Student: The target is listed as histone acetyltransferase HPA2 and related acetyltransferase: MSTYYFVAASERFLTHTDRLEEVFQERLYNYSRAGKPIDFWLVKNPKFLQLDTFQLMISAIPSPTASIISTDEKFIEFLKLRLEFVVKGTFESKNSNSHAILTSIE

The starting binder is an antibody Fv, numbered sequentially along each chain: VH: EVQLVESGPALVKPTQTLTLTCSFSGFSSSAADSVVSWIRQPPGKALEWLALIASIGDLLYITYSSSLKTRLTISKDTSKSQVVLTMTNMDPVDTATYYCARGIQTDGRFRPAFGLWGRGTLVTVSS VL: QPVLTQPPSASGTPGQRVTISCSGSSSSLRNAIVSWYQQVPGTAPKLLIYGNNKRPSGVPDRFSGSKSATSASLAISGLQSEDEADYYCAALYSSDDSPIVFGGGTKLTVL

Predicted structure:
Amino acid sequence: MSTYYFVAASERFLTHTDRLEEVFQERLYNYSRAGKPIDFWLVKNPKFLQLDTFQLMISAIPSPTASIISTDEKFIEFLKLRLEFVVKGTFESKNSNSHAILTSIE
Amino acid sequence: EVQLVESGPALVKPTQTLTLTCSFSGFSSSAADSVVSWIRQPPGKALEWLALIASIGDLLYITYSSSLKTRLTISKDTSKSQVVLTMTNMDPVDTATYYCARGIQTDGRFRPAFGLWGRGTLVTVSS
Amino acid sequence: QPVLTQPPSASGTPGQRVTISCSGSSSSLRNAIVSWYQQVPGTAPKLLIYGNNKRPSGVPDRFSGSKSATSASLAISGLQSEDEADYYCAALYSSDDSPIVFGGGTKLTVL
């Protein structure tokens, strides 16, 4: 059982924001240096949003929707503070394998 | 077809913990995606939502009525096709019929709009 | 926690149209999803309306729902004697604190 944290916004916003690209590149670099496995992902139209409760959370967000998902709560809190106009949330997963969660999300 | 059946004690003493089980039948439920909720109704009174568990693939989403959150635990046992509700520190005001209900799935969405209900089980809390 | 207010009772005669209201006392329904339930005494509730205005399979089209920013309504046209029951609205909110709330219920009497 693992807790996942996320921010959600339009796919266009999350894929075309220079500030986000810089954040991702810096984080990837630091992970590579530390030999740390990747624990954050950009997911387009994630399946967890099929629950109406999450659909309500994103109701003001233009379709199509995307999400940045991580097991690192502090990273998602940082993204929420840094990025304007994103929605933050959490979900639980029975599977802590990062490969299996990407399949389940999609 | 698909049926929900609530089970648990008919009588509980004050301060005891209530455990209720919602059993599913009539479909392959061990891995089935679902949204399940517990709702109660005191005799002659309104429906009151208690808790919800959504299990969609590996997603697990649980939420509780804020006024009862500290007393409630909801879980799903997929090996037995059951959803379990535990409510601590029972009081006579908790006397009610307890229902489990399943949300409908429409338009590619899992909805907390409950289209399938159990028959309910009356739980009386008395000395 | 949000509160949904319904009139405690409503009545009508066969063939008439009756509406039952549901309003939020302290919060807007603008970003809520409303559903409606019918409960015949002694039985479990039955879903009549979901997604504010959609009917599940098997619910007659004489039942209809609507929602504004401040209230929701269930309309029953062509009223029949078997429509005598209790009616509940429920709202789904985006809040993590009690996202689902039921109204107090309306007892409909068919004269």

How does it sit?

Tutor: Every structure and binding outcome here comes from computation rather than measurement. Heavy-chain CDR-H2 lays Leu59 against target Phe48 and Phe91, and Ala54 and Tyr61 against target Leu51. In CDR-H3, heavy-chain Arg109 and Arg111 form salt bridges with target Asp52. Light-chain Ile33 and Leu92 rest against target Asp52 and Leu56.

Student: Does heavy-chain Arg111Gly with light-chain Leu92Phe favour or disfavour binding?

Tutor: It strongly disfavours predicted binding. Glycine cannot keep the salt bridge to target Asp52, and phenylalanine may crowd the leucine's place beside target Leu56. The variant has no reliable pose, so both explanations are inferences.

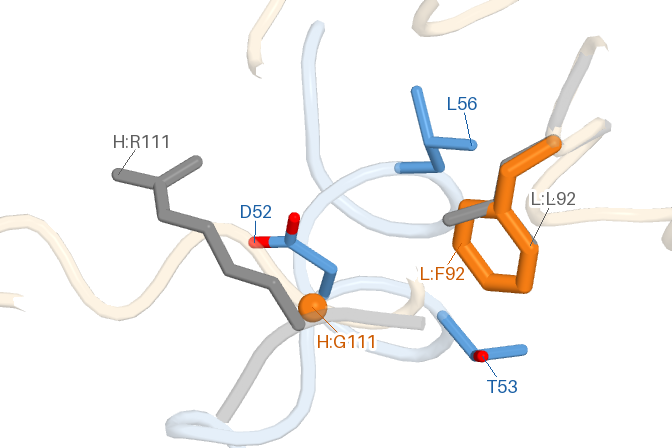
Heavy-chain Arg111Gly and light-chain Leu92Phe are overlaid on the earlier pose, with old side chains gray, new ones orange, and target Asp52, Thr53 and Leu56 blue. Here and below, any dashes link polar atoms that lie close in one sampled model; the discussion ignores those that don't recur across predictions.

Student: What is the outcome of heavy-chain Gly108Thr with Pro112Ile?

Tutor: Improved predicted binding, making this the current lead. Heavy-chain position 108 only grazes target Gln50 either way. The proline touches target Asp52, whereas isoleucine also reaches target Leu51 and adds a backbone hydrogen bond to Asp52, plausibly using the amide hydrogen proline lacks. Heavy-chain Gly57 gains a backbone hydrogen bond to target Lys94. Neither edit is tested alone.

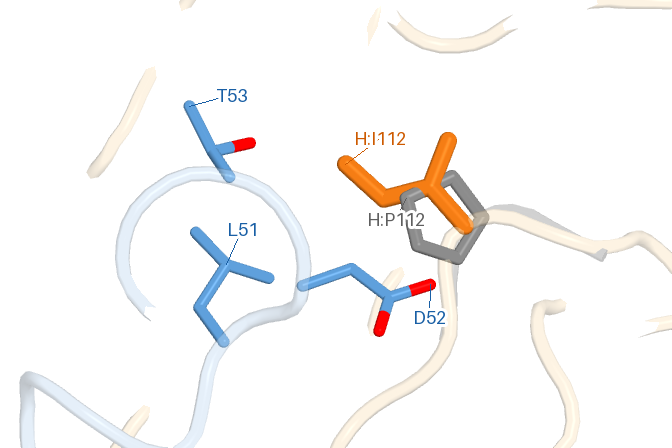
Heavy-chain Pro112Ile is shown with target Leu51, Asp52 and Thr53.

Student: Is heavy-chain Leu60Phe with Phe110His worth making?

Tutor: Probably not; binding is predicted to fall. The new phenylalanine spreads beyond target Lys94 onto Met1, Glu92 and Ser93, while histidine keeps the old contacts with target Gln50, Leu51 and Asp52. However, the heavy-chain Gly57 bond disappears, and the more polar histidine may suit target Leu51 less well.

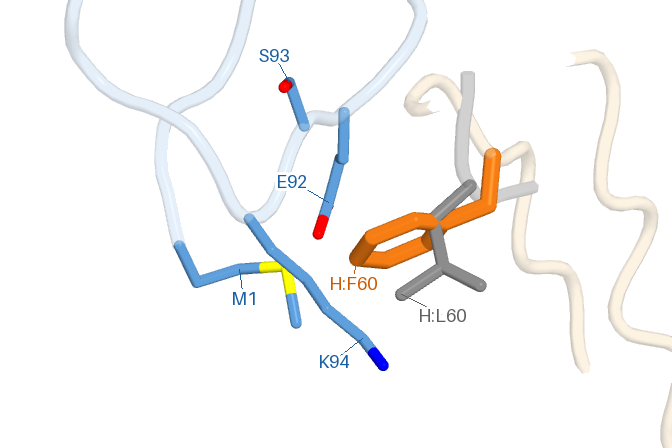
Heavy-chain Leu60Phe is shown with target Met1, Glu92, Ser93 and Lys94.

Student: Which way does heavy-chain Arg109Lys with Phe110Tyr move binding?

Tutor: It disfavours binding in the prediction. Lysine keeps the charge but loses the salt bridge to target Asp52, and tyrosine loses the backbone hydrogen bonds to target Gln50 and Asp52. Both now only skim that aspartate, suggesting that even conservative edits can unseat this loop.

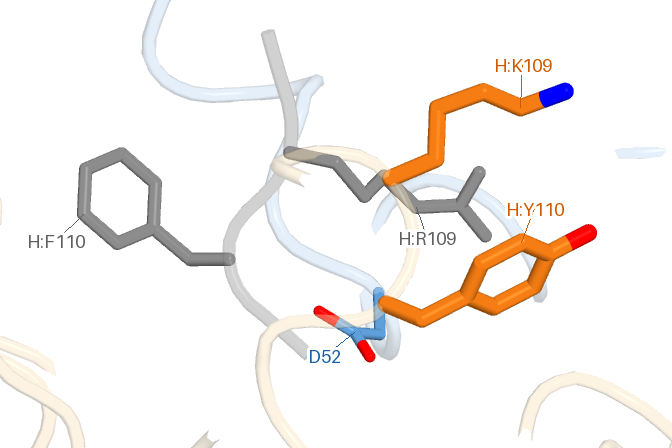
Heavy-chain Arg109Lys and Phe110Tyr appear by target Asp52, with the old binder overlaid on the new pose.

Student: How would you characterise heavy-chain Ser55Asn with Phe110Trp?

Tutor: Impaired binding, as modelled. Asparagine drops the serine's hydrogen bond to target Lys94, and heavy-chain Gly57 loses its own. Tryptophan keeps the backbone bonds but not the packing against target Gln50 and Leu51, perhaps because its larger ring fits poorly.

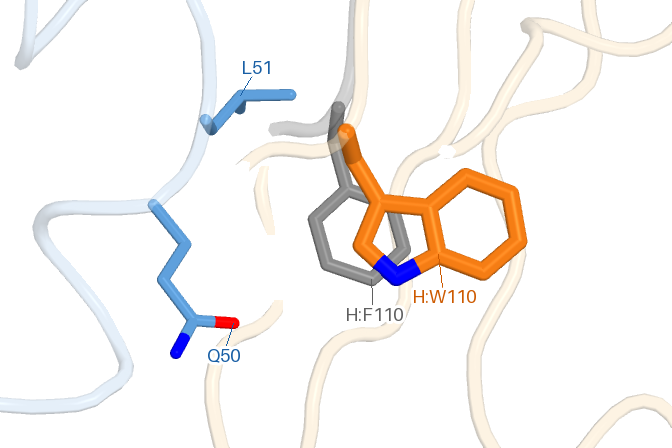
Heavy-chain Phe110Trp is shown with target Gln50 and Leu51.

Student: Is light-chain Pro99Ala worthwhile?

Tutor: Not for binding; essentially no change is expected. Neither residue makes lasting contact with the target, and the current lead stays.

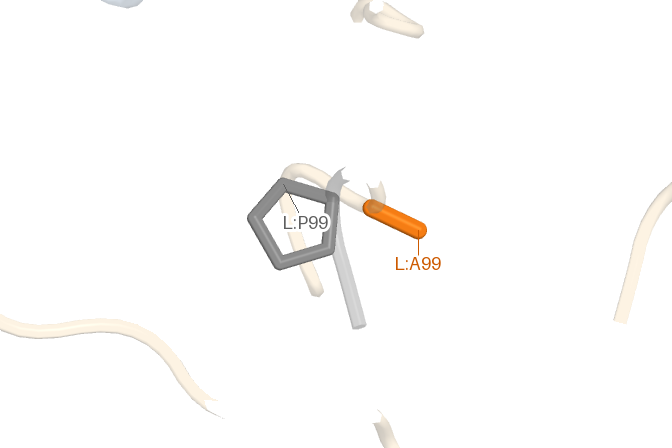
Light-chain Pro99Ala is shown with no target residue near enough to draw.

Student: Does heavy-chain Thr108Glu with Ile112Gly help or hurt?

Tutor: It heavily disfavours computed binding, and leaves the pose uncertain. The threonine only brushes target Gln50, but the isoleucine covers target Leu51 and Asp52. Glycine would remove that packing, while glutamate might be repelled by the aspartate.

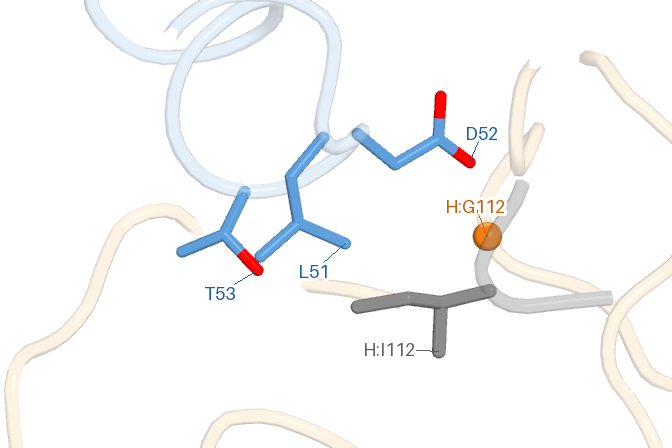
Heavy-chain Ile112Gly is overlaid on the earlier pose beside target Leu51, Asp52 and Thr53.

Student: What comes of light-chain Leu92Gly?

Tutor: Greatly impaired predicted binding. No dependable pose emerges, but removing the leucine presumably leaves a gap against target Asp52 and Leu56.

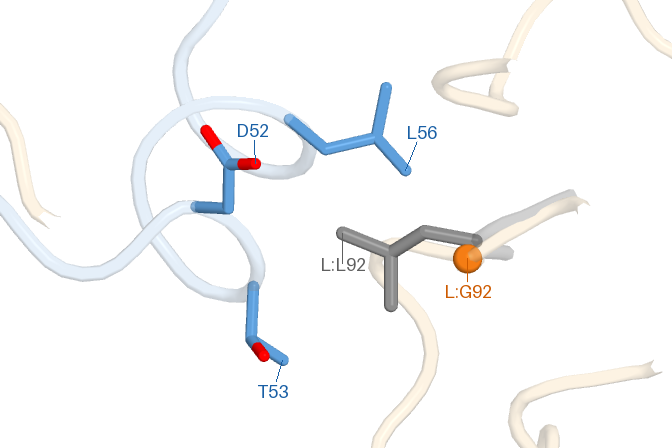
Light-chain Leu92Gly is overlaid on the earlier pose beside target Asp52, Thr53 and Leu56.

Student: Is heavy-chain Ala54Val with Thr108Gly worth it?

Tutor: Probably, yes. A gain in binding is predicted, and this becomes the current lead. Valine touches target Leu51 as alanine does, perhaps more snugly, and the restored glycine still hardly meets target Gln50. Heavy-chain Ile56 shifts from target Leu51 to Phe48, and heavy-chain Asp58 gains contacts with target Ile101 and Ser104, though the heavy-chain Gly57 bond goes. The credit cannot be divided between the edits.

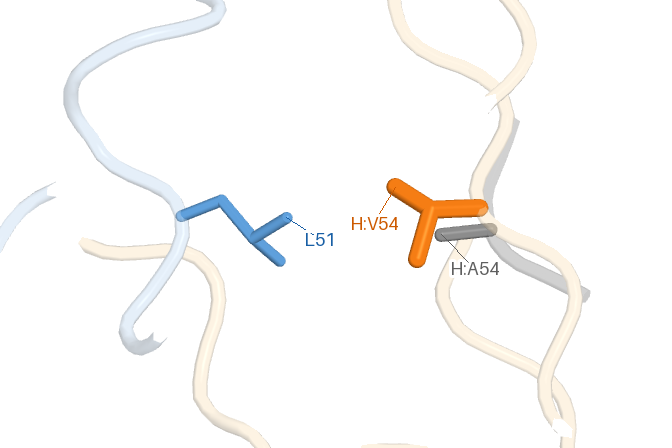
Heavy-chain Ala54Val is shown with target Leu51.

Student: Does heavy-chain Ile56Leu with Asp58Leu favour or disfavour binding?

Tutor: It is predicted to disfavour it sharply. In the current lead, the isoleucine lies against target Lys47 and Phe48, and the aspartate makes hydrogen bonds with target Ser93, Asn95 and Ser104. Leucine's side chain cannot hydrogen-bond, which may unsettle that network, but the variant's placement is too uncertain to tell.

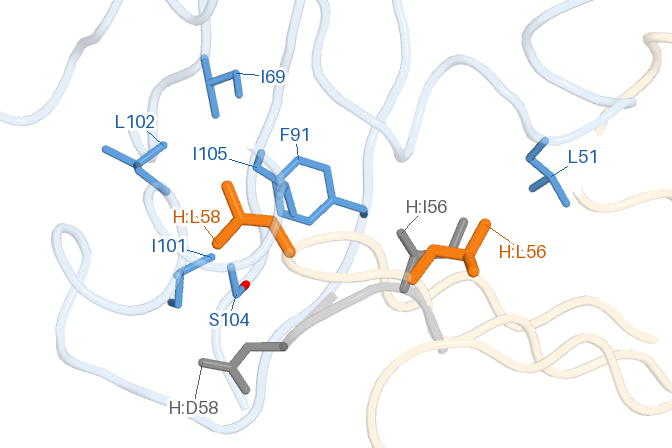
Heavy-chain Ile56Leu and Asp58Leu are overlaid on the earlier pose near target Leu51, Phe91, Ile101 and Ser104.

Student: How does heavy-chain Ile112Tyr fare?

Tutor: Severely impaired binding is expected. Tyrosine gains a hydrogen bond to target Thr53 but gives up target Leu51. Heavy-chain Asp33 loses its salt bridge to target Lys47, and heavy-chain Ile56 its packing. The bulky ring seems to cost more than its new bond repays.

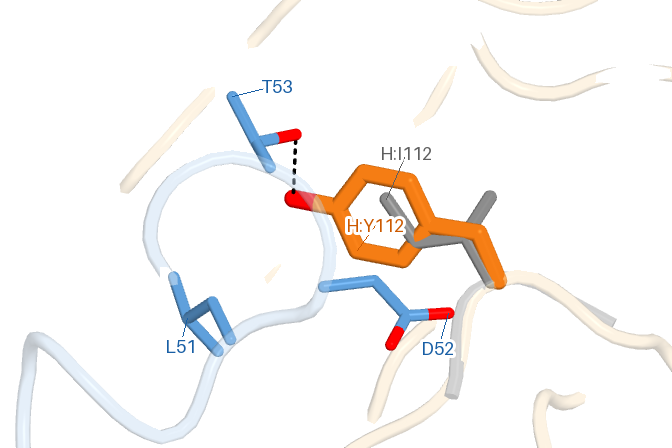
Heavy-chain Ile112Tyr is shown with target Leu51, Asp52 and Thr53.

Student: Would heavy-chain Val54Ile pay off?

Tutor: Probably not; predicted binding falls steeply. Space beside target Leu51 may allow valine but not an extra carbon, though there is no trustworthy pose to confirm it.

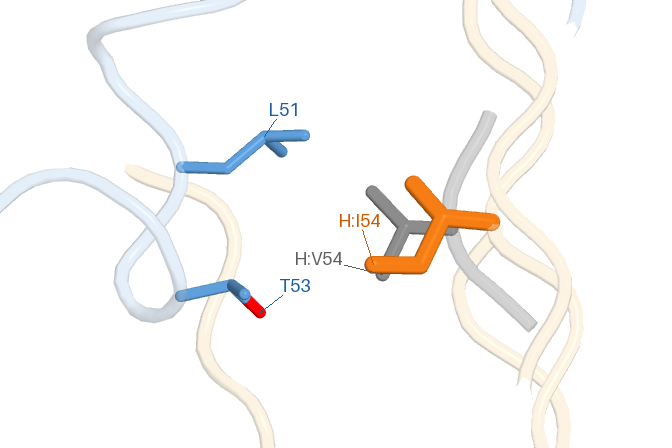
Heavy-chain Val54Ile is shown with target Leu51 and Thr53.

Student: Does heavy-chain Leu59Val help or hurt?

Tutor: It strongly favours predicted binding and becomes the current lead. Valine keeps the leucine's contacts with target Phe48 and Phe91 and adds Ile105. Heavy-chain Lys76 gains a backbone hydrogen bond to target Lys94, and heavy-chain Phe110 reaches target Lys47, although light-chain Ser94 leaves target Leu56. The shorter side chain may let the loop settle closer against this hydrophobic patch.

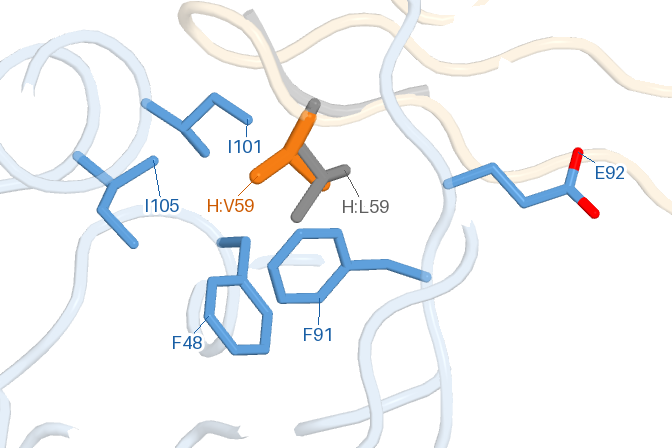
Heavy-chain Leu59Val is shown with target Phe48, Phe91 and Ile105.

Student: What is the outcome of heavy-chain Gly57Trp with Arg109Tyr?

Tutor: Badly impaired binding, as computed. The glycine scarcely reaches target Ser104, whereas tryptophan takes over target Lys47 and Phe48, apparently displacing heavy-chain Ile56 and Asp33. Tyrosine touches target Gln50 and Gln55 but forfeits the arginine's salt bridge to Asp52. Either edit could be responsible.

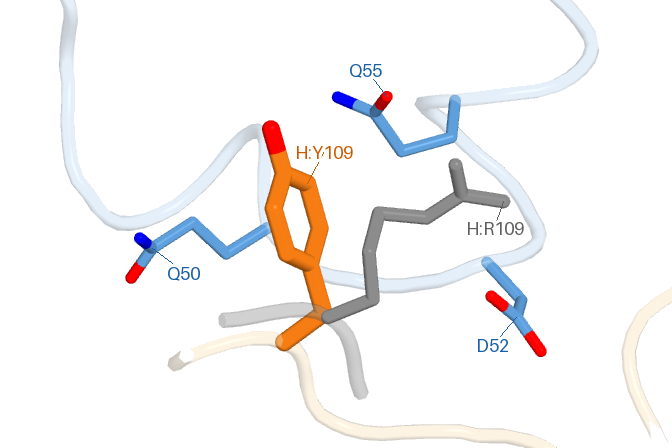
Heavy-chain Arg109Tyr is shown with target Gln50, Asp52 and Gln55.

Student: Is heavy-chain Leu60Pro with Ile112Leu worth making?

Tutor: Probably not; a large drop in binding is predicted, with no settled pose. Proline lacks an amide hydrogen, so it may break the backbone pairing with target Glu92. Leucine, branched differently from isoleucine, may also fit target Leu51 and Asp52 poorly.

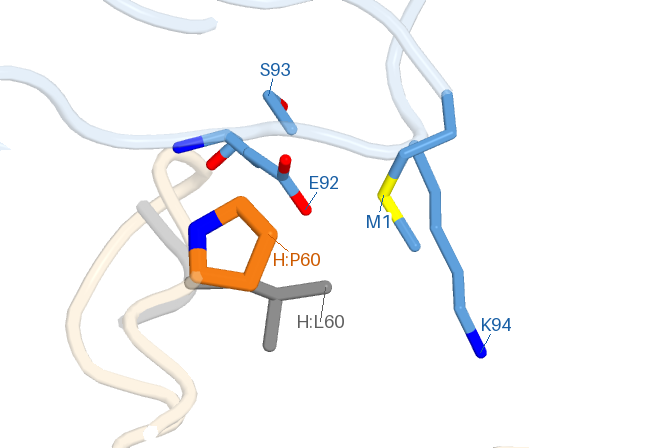
Heavy-chain Leu60Pro is overlaid on the earlier pose beside target Met1, Glu92, Ser93 and Lys94.

Student: Which design is best overall?

Tutor: The one carrying heavy-chain Ala54Val, Leu59Val and Pro112Ile. Its interface is confidently modelled, and its predicted binding is far better than the starting design's: VH: EVQLVESGPALVKPTQTLTLTCSFSGFSSSAADSVVSWIRQPPGKALEWLALIVSIGDVLYITYSSSLKTRLTISKDTSKSQVVLTMTNMDPVDTATYYCARGIQTDGRFRIAFGLWGRGTLVTVSS VL: QPVLTQPPSASGTPGQRVTISCSGSSSSLRNAIVSWYQQVPGTAPKLLIYGNNKRPSGVPDRFSGSKSATSASLAISGLQSEDEADYYCAALYSSDDSPIVFGGGTKLTVL

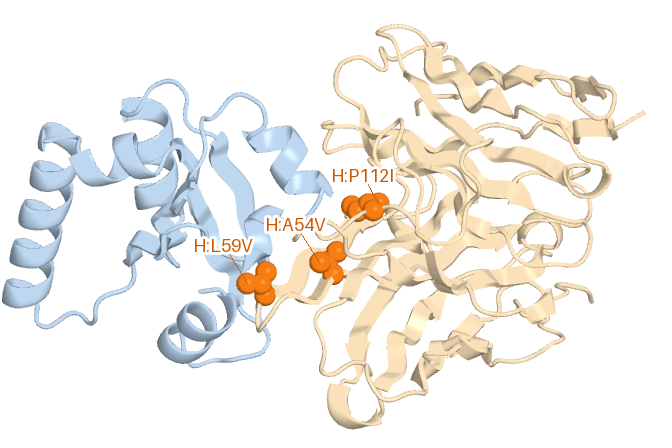
The whole complex shows the target in pale blue, the binder in pale orange and the changed side chains as orange spheres.

Student: What does this target want from a binder?

Tutor: The predictions favour compact, branched hydrophobic side chains: heavy-chain Val54 and Ile112 against target Leu51, and heavy-chain Val59 against target Phe48, Phe91 and Ile105. Only Val59's benefit is shown in isolation.

Around target Asp52, they favour keeping positively charged heavy-chain Arg109 and Arg111, aromatic heavy-chain Phe110 and aliphatic light-chain Leu92. In heavy-chain CDR-H2, they favour Ile56's packing, Asp58's polar contacts and Leu60's backbone pairing, though most of this evidence comes from paired edits.

They argue against extra bulk at heavy-chain positions 54 and 112, stripping contact side chains down to glycine, and proline where the backbone forms hydrogen bonds.